# A nanobody against the plant 18 kDa Sin3-associated polypeptide

A tyrosine stands on a strand of the 18 kDa Sin3-associated polypeptide of green plants, offering a broad ring for a binder to lean on. Nearby lie a loop bearing charged residues and a helical patch that mixes acidic and greasy side chains.

Target sequence: MAEGQRRPGRQMPPPGRGPPPPPPAKPAAPRLEPVDREKTCPLLLRVFTKVGGHHSDEDFAVRGKEPKDEVQIYTWMDATLRELTDLVKEVAPEARRRDAILSFAFVYPDKRGRFVVREVGRTFSYPNGRRPDSGSKALGDLSFQIGDYLDVAILTQ

Starting nanobody: EVQLVESGGGLVQPGGSLRLSCAASGFTLSYFIMAWFRQAPGKEREGVSGIFSLGGETYYADSVKGRFTISSDNAKNTVYLQMNSLRPEDTAVYYCARAWPVFIGRISERLFDYWGKGTLVTVSS

This is the structural model for those sequences.
Amino acid sequence: MAEGQRRPGRQMPPPGRGPPPPPPAKPAAPRLEPVDREKTCPLLLRVFTKVGGHHSDEDFAVRGKEPKDEVQIYTWMDATLRELTDLVKEVAPEARRRDAILSFAFVYPDKRGRFVVREVGRTFSYPNGRRPDSGSKALGDLSFQIGDYLDVAILTQ
Amino acid sequence: EVQLVESGGGLVQPGGSLRLSCAASGFTLSYFIMAWFRQAPGKEREGVSGIFSLGGETYYADSVKGRFTISSDNAKNTVYLQMNSLRPEDTAVYYCARAWPVFIGRISERLFDYWGKGTLVTVSS
Repeated sequence: MAEGQRRPGRQMPPPGRGPPPPPPAKPAAPRLEPVDREKTCPLLLRVFTKVGGHHSDEDFAVRGKEPKDEVQIYTWMDATLRELTDLVKEVAPEARRRDAILSFAFVYPDKRGRFVVREVGRTFSYPNGRRPDSGSKALGDLSFQIGDYLDVAILTQ
Repeated sequence: EVQLVESGGGLVQPGGSLRLSCAASGFTLSYFIMAWFRQAPGKEREGVSGIFSLGGETYYADSVKGRFTISSDNAKNTVYLQMNSLRPEDTAVYYCARAWPVFIGRISERLFDYWGKGTLVTVSS
């Protein structure tokens, strides 16, 4: 699995990382150990939401001109996409629709230093147990790096 | 085990001062939102003040701005509420509470997962 690089928030970006690696051909690696949240400093996560689709790469191209629909949260590397779905539902009414699907993307600089929006998983707003989704995947399982932004597309079936 | 223990309540005359303390154990206080709520007889519990030490943020209800000051001593894992210029309407049981640092600047009791047992403040002549 390729090792990503950390980006400095709104300052000069570090050298970018390539796309997430393909899924392993072997049995999946063990999931990240749960974080002792009571004693671990949380990370700051900038979350951008949009109905109908993800923000484009161009929406993040100019520092200081990121989309206005930003929510800042503090969380941990063991936060799952299910947990993040529940948080988005608290701030975005469209995500509370029974048929809503949330698409999660990481925003980070690529190898050329351009910010890119790369989808990492999807969840159903109301899972029924028979339809698999990415809800059990943690930020750490998805190769999130501190300083990445989270872009959330609120979709419907 | 997460615990919150309030102290410093008591009887005070109008215009007086009290300092409430909330000693936290079982977690690192500065990583969470800590807040004071109060409940007067016959009234709903209301948010008074909050602090998020890691994020450097504080919150005050309009009714206490300029009179109350929230602070923390992270080495002692303790939050304080300095209450000055107390009024009879400040009479209440004061509760210390903790929330995950997700709703910064919001003071809604639904967001708080651990609560102390409260300390009584009575402001009367």

All structures and binding outcomes here are computed, not measured. Numbering runs sequentially along each chain and follows no antibody scheme.

In the starting model, target Tyr74 is surrounded by the binder's Phe52 and Leu54 from CDR2 and Pro101 and Ile104 from CDR3. Binder Tyr31, in CDR1, lies along the target loop from Lys39 to Pro42, while Arg98, in CDR3, forms a salt bridge with target Glu38. This nanobody is the first working design.

## Asn31, Ile52 and Ile98

The first candidate has asparagine in place of Tyr31 and isoleucine in place of both Phe52 and Arg98. The prediction: greatly reduced binding. It gives up the rings against the target's loop and Tyr74, along with the charge facing Glu38. No reliable pose emerges, and the three losses cannot be separated.

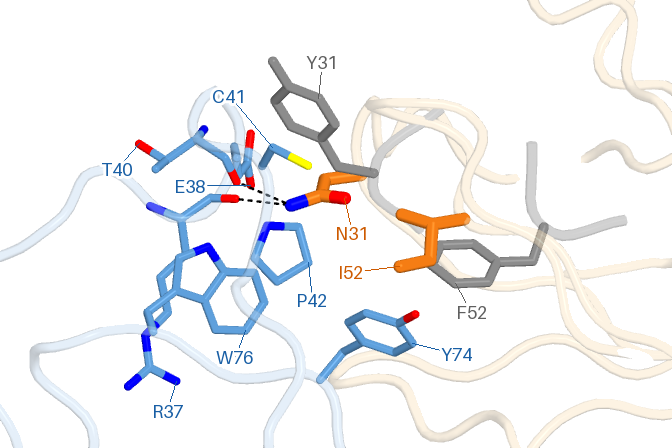
Binder Asn31 and Ile52 (orange, old side chains gray) are shown with target Cys41, Pro42 and Tyr74 (blue). These views use one predicted model apiece and draw its polar contacts as dashes; the discussion ignores those that don't recur across predictions.

## Phe31, Tyr98 and Arg101

Given phenylalanine in place of Tyr31, tyrosine in place of Arg98 and arginine in place of Pro101, the nanobody is expected to bind far worse. The original proline touches target Tyr74 and Trp76 and hydrogen-bonds to the Tyr74 backbone. The candidate's placement is uncertain, though losing the Glu38 salt bridge plausibly contributes.

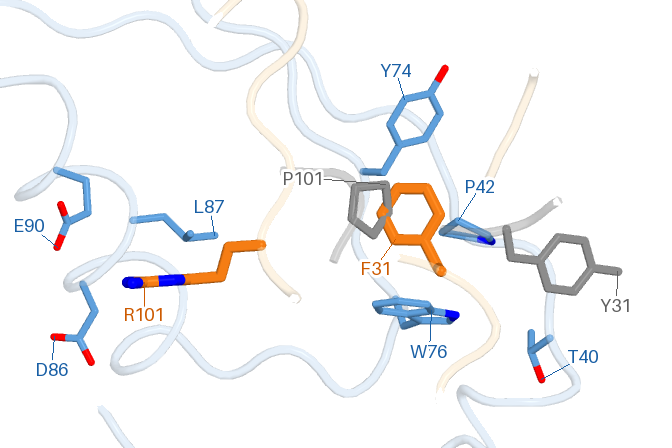
Binder Phe31 and Arg101 are shown with target Pro42, Tyr74 and Asp86.

## Gln31 and Phe54

Glutamine in place of Tyr31, with phenylalanine in place of Leu54, is predicted to hurt binding badly. Both original residues rest against target Cys41 and Pro42. A flexible amide and a bulkier ring may fit this shared patch poorly, but there is no dependable pose to check.

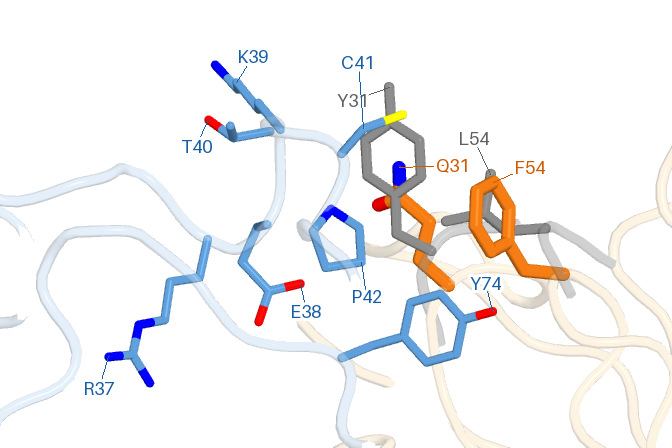
Binder Gln31 and Phe54 are shown with target Cys41, Pro42 and Tyr74.

## Trp27 and Val31

Next come tryptophan in place of Phe27 and valine in place of Tyr31. The prediction: greatly reduced binding. These CDR1 mutations enlarge the ring beside target Glu38 and shorten the side chain along the loop. The model finds no settled arrangement, and either could be responsible.

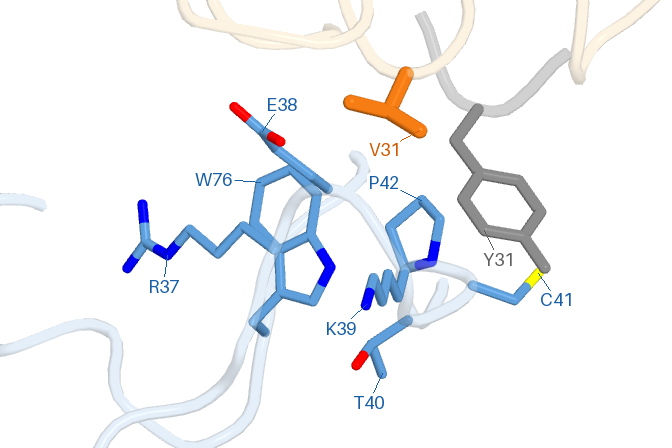
Valine in place of Tyr31 is shown with the target loop from Arg37 to Pro42.

## Ile31

With only isoleucine in place of Tyr31, the nanobody is expected to bind worse. Its pose is again uncertain, but the single mutation suggests that hydrophobicity is not enough: a branched chain probably cannot cover target Lys39 to Pro42 as tyrosine does.

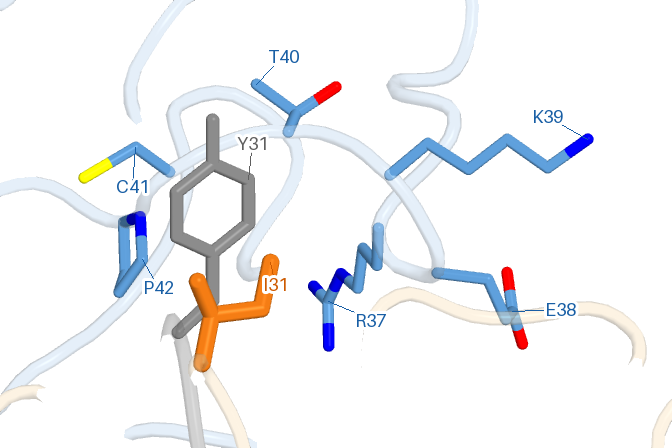
Isoleucine in place of Tyr31 is shown with target Lys39 to Pro42.

## Trp31, Pro32 and Phe104

Tryptophan in place of Tyr31, proline in place of Phe32 and phenylalanine in place of Ile104 together hurt predicted binding. Binder Phe32 originally touches target Glu38 and Trp76, and Ile104 touches Tyr74. Proline removes a ring and may distort CDR1, although no trustworthy pose shows this. The starting nanobody remains the working design.

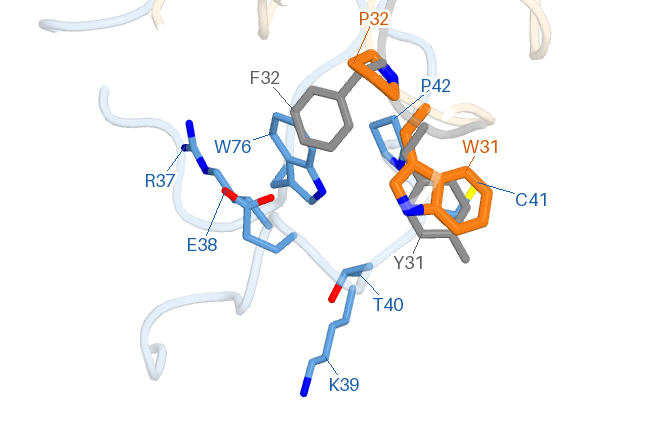
Binder Trp31 and Pro32 are shown with target Glu38, Pro42 and Trp76.

## Leu100 and Leu103

This candidate has leucine in place of both Trp100 and Phe103, in CDR3. The prediction: enhanced binding. Position 100 lets go of target Arg37 but keeps Trp76, while position 103 moves from target Glu90 to Val91. Each leucine now has a nonpolar partner, which may explain their joint benefit. Both are carried forward.

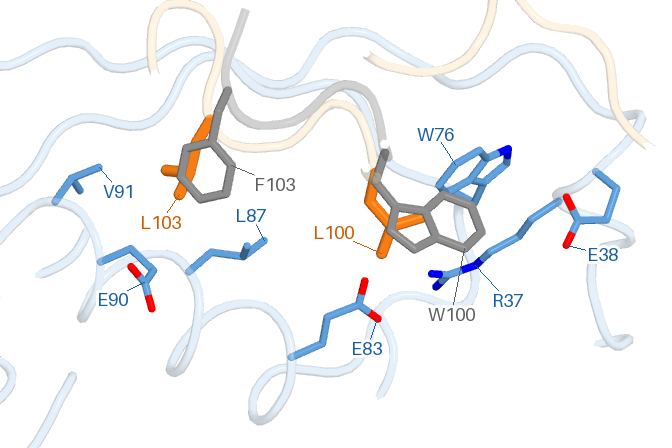
Binder Leu100 and Leu103 are shown with target Arg37, Trp76, Glu90 and Val91.

## Ile102

If the working design is given isoleucine in place of Val102, it is expected to bind far better. The valine touches target Ile73 and Leu87. Isoleucine instead meets Pro42, Tyr74 and Trp76 and forms a backbone hydrogen bond with Tyr74, while binder Pro101 leaves Trp76. One extra carbon appears to reseat CDR3 against a cluster of rings. The mutation is kept.

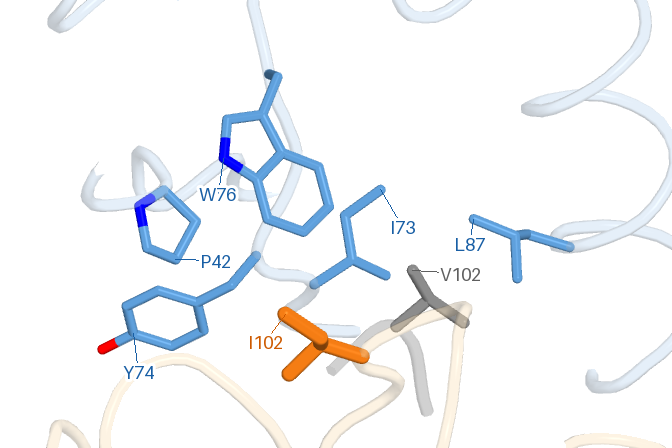
Isoleucine in place of Val102 is shown with target Pro42, Tyr74 and Trp76.

## Asp102

Aspartate in place of Ile102 is predicted to hurt binding severely. The residue loses the ring cluster and the backbone bond, and lies against target Leu87, close to Glu83. Lost hydrophobic packing and repulsion between carboxylates probably outweigh the contacts its neighbors gain with target Trp76 and Leu87. Isoleucine stays.

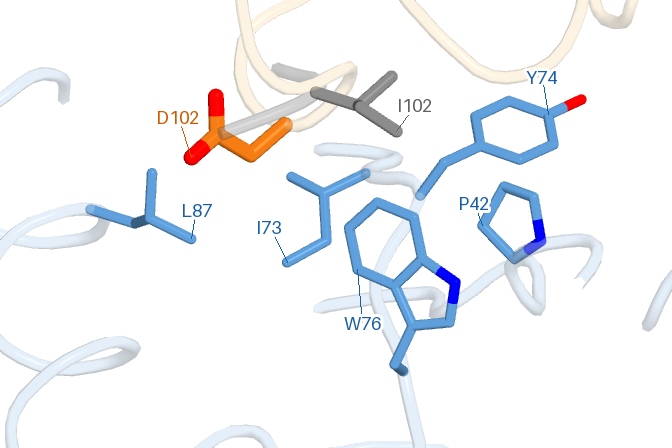
Aspartate in place of Ile102 is shown with target Tyr74, Trp76 and Leu87.

## Arg108

Here CDR3 receives arginine in place of Ser108. The prediction: reduced binding. Serine has no lasting contact, whereas arginine forms a salt bridge with target Glu90 and a hydrogen bond to its backbone. It also approaches target Arg96, whose like charge may outweigh those gains. The candidate is set aside.

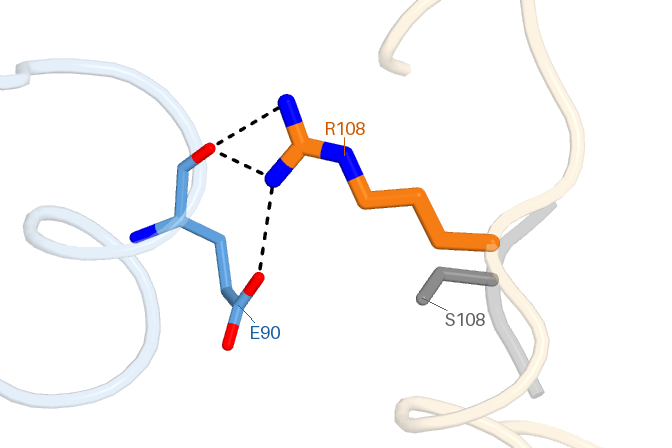
Arginine in place of Ser108 is shown with target Glu90.

## Arg30 and Ala55

Given arginine in place of Ser30 in CDR1 and alanine in place of Gly55 in CDR2, the nanobody is expected to bind worse. Position 30 has no stable partner before or after, and position 55 only grazes target Tyr74 either way. The contacts do not explain the decline, and the working design is unchanged.

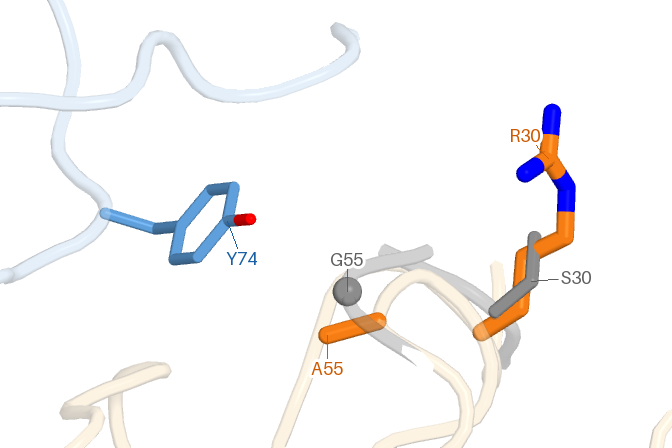
Binder Arg30 and Ala55 are shown with target Tyr74.

## Leu52

Leucine in place of Phe52 hurts predicted binding sharply. Leucine still reaches target Tyr74, but binder Leu54 loses target Cys41, and contacts gained elsewhere do not compensate. The aromatic ring may both suit Tyr74 better and help position CDR2, and it stays.

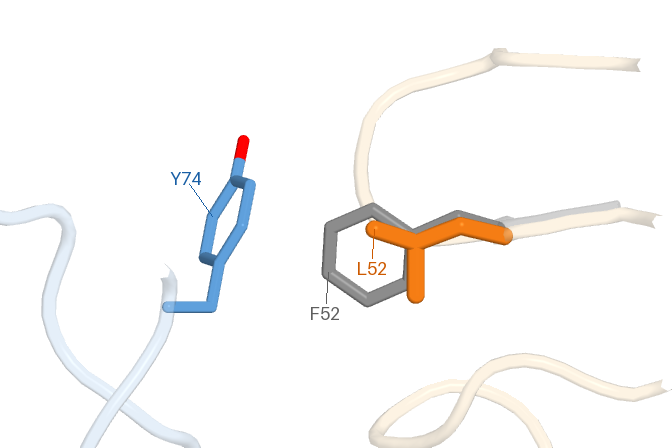
Leucine in place of Phe52 is shown with target Tyr74.

## Ala55, Arg101 and Arg108

This candidate combines alanine in place of Gly55 with arginine in place of both Pro101 and Ser108. The prediction: enhanced binding. Proline, by now touching only target Leu87, gives way to a side chain that keeps this contact and forms salt bridges with Glu83 and Asp86. Binder Ala55 settles against target Tyr74, Arg108 hydrogen-bonds to the target's Glu90 backbone, and Leu100 loses target Trp76.

Pairing with the acidic helix is an attractive explanation, but Arg101 is never introduced alone. Each of these mutations has appeared in a poorer candidate, so context seems to matter. All three join the working design.

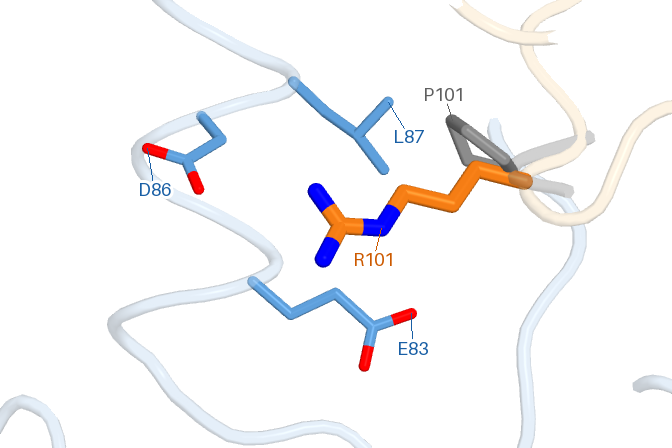
Arginine in place of Pro101 is shown with target Glu83, Asp86 and Leu87.

## Trp31, Leu101 and Lys110

With tryptophan in place of Tyr31, leucine in place of Arg101 and lysine in place of Arg110, the nanobody is expected to bind far worse. Tryptophan retains the loop contacts, and lysine preserves CDR3's salt bridge with target Glu90. Leucine still touches the helix but cannot pair with its acids. Binder Thr28 and Phe32 also lose hold of target Glu38, so both lost charge pairing and a disturbed CDR1 may contribute.

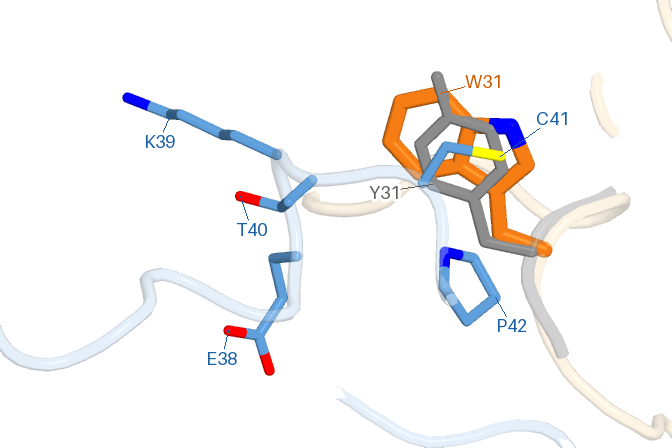
Tryptophan in place of Tyr31 is shown with target Glu38 to Pro42.

## Tyr98 and Phe110

Tyrosine in place of Arg98, with phenylalanine in place of Arg110, is predicted to hurt binding greatly. No convincing pose results. Neutral rings cannot reproduce the salt bridges with target Glu38 and Glu90, a likely cause, though neither loss is isolated.

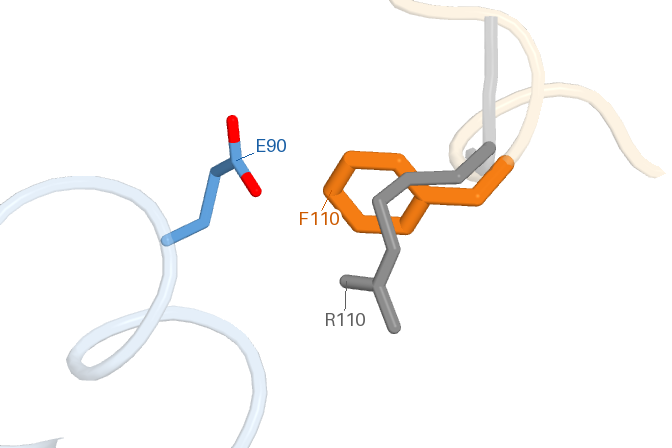
Phenylalanine in place of Arg110 is shown with target Glu90.

## Asn27 and Asn101

This candidate has asparagine in place of both Phe27 and Arg101. The prediction: greatly reduced binding. Position 27 shifts from target Glu38 to Lys39, and binder Thr28 loses its backbone bond to Glu38. Asn101 keeps target Leu87 and hydrogen-bonds to Thr75 and Glu83, perhaps a poor exchange for salt bridges.

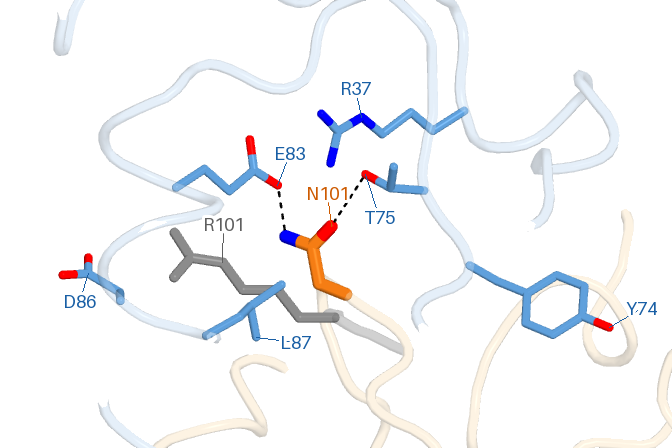
Asparagine in place of Arg101 is shown with target Thr75, Glu83, Asp86 and Leu87.

## Val52 and Glu98

Given valine in place of Phe52 and glutamate in place of Arg98, the nanobody is expected to bind far worse. The model cannot place it reliably. Valine removes the ring beside target Tyr74, and glutamate would presumably repel target Glu38. Neither mutation is kept.

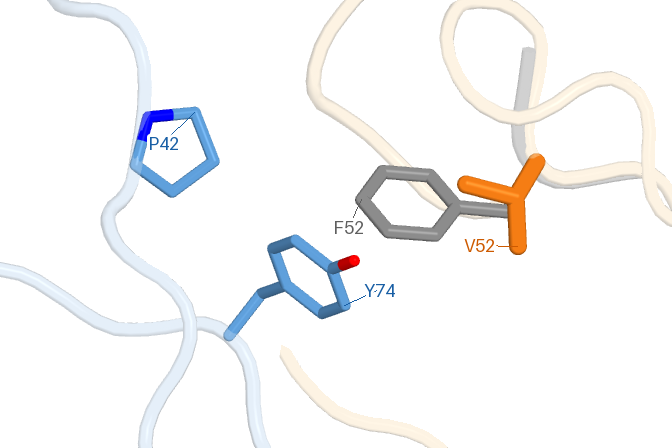
Valine in place of Phe52, laid onto the earlier design's pose, is shown with target Pro42 and Tyr74.

## The resulting nanobody

The best design carries Ala55, Leu100, Arg101, Ile102, Leu103 and Arg108. Its interface is modelled with confidence, and it is predicted to bind far better than the start.

Final sequence: EVQLVESGGGLVQPGGSLRLSCAASGFTLSYFIMAWFRQAPGKEREGVSGIFSLAGETYYADSVKGRFTISSDNAKNTVYLQMNSLRPEDTAVYYCARALRILIGRIRERLFDYWGKGTLVTVSS

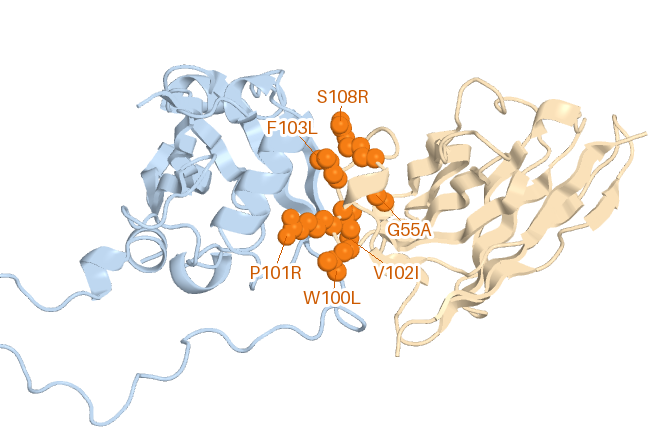
The whole complex shows the target in pale blue and the binder in pale orange, with side chains that differ from the start as orange spheres.

## What this target wants

Around target Tyr74, the predictions favor closely fitted nonpolar side chains. Single mutations give the clearest support to binder Phe52 and Ile102. Leu54, Ala55 and Ile104 complete the packing, and the CDR3 backbone pairs with target Gln72 and Tyr74.

Along the target loop, they favor binder Tyr31, with Phe27, Thr28, Phe32 and a positive Arg98 gathered around target Glu38. At the helix, they favor binder arginines at 101 and 110 facing the acids, and leucines at 103 and 111 against target Val91 and Leu87. Much of this rests on combined mutations and modelled contacts.

The predictions discourage an acid at binder position 102, aliphatic replacements for the rings at 31 and 52, and combinations that remove Arg98 or Arg101. An added salt bridge is not favored automatically, since a like charge nearby may cancel its benefit.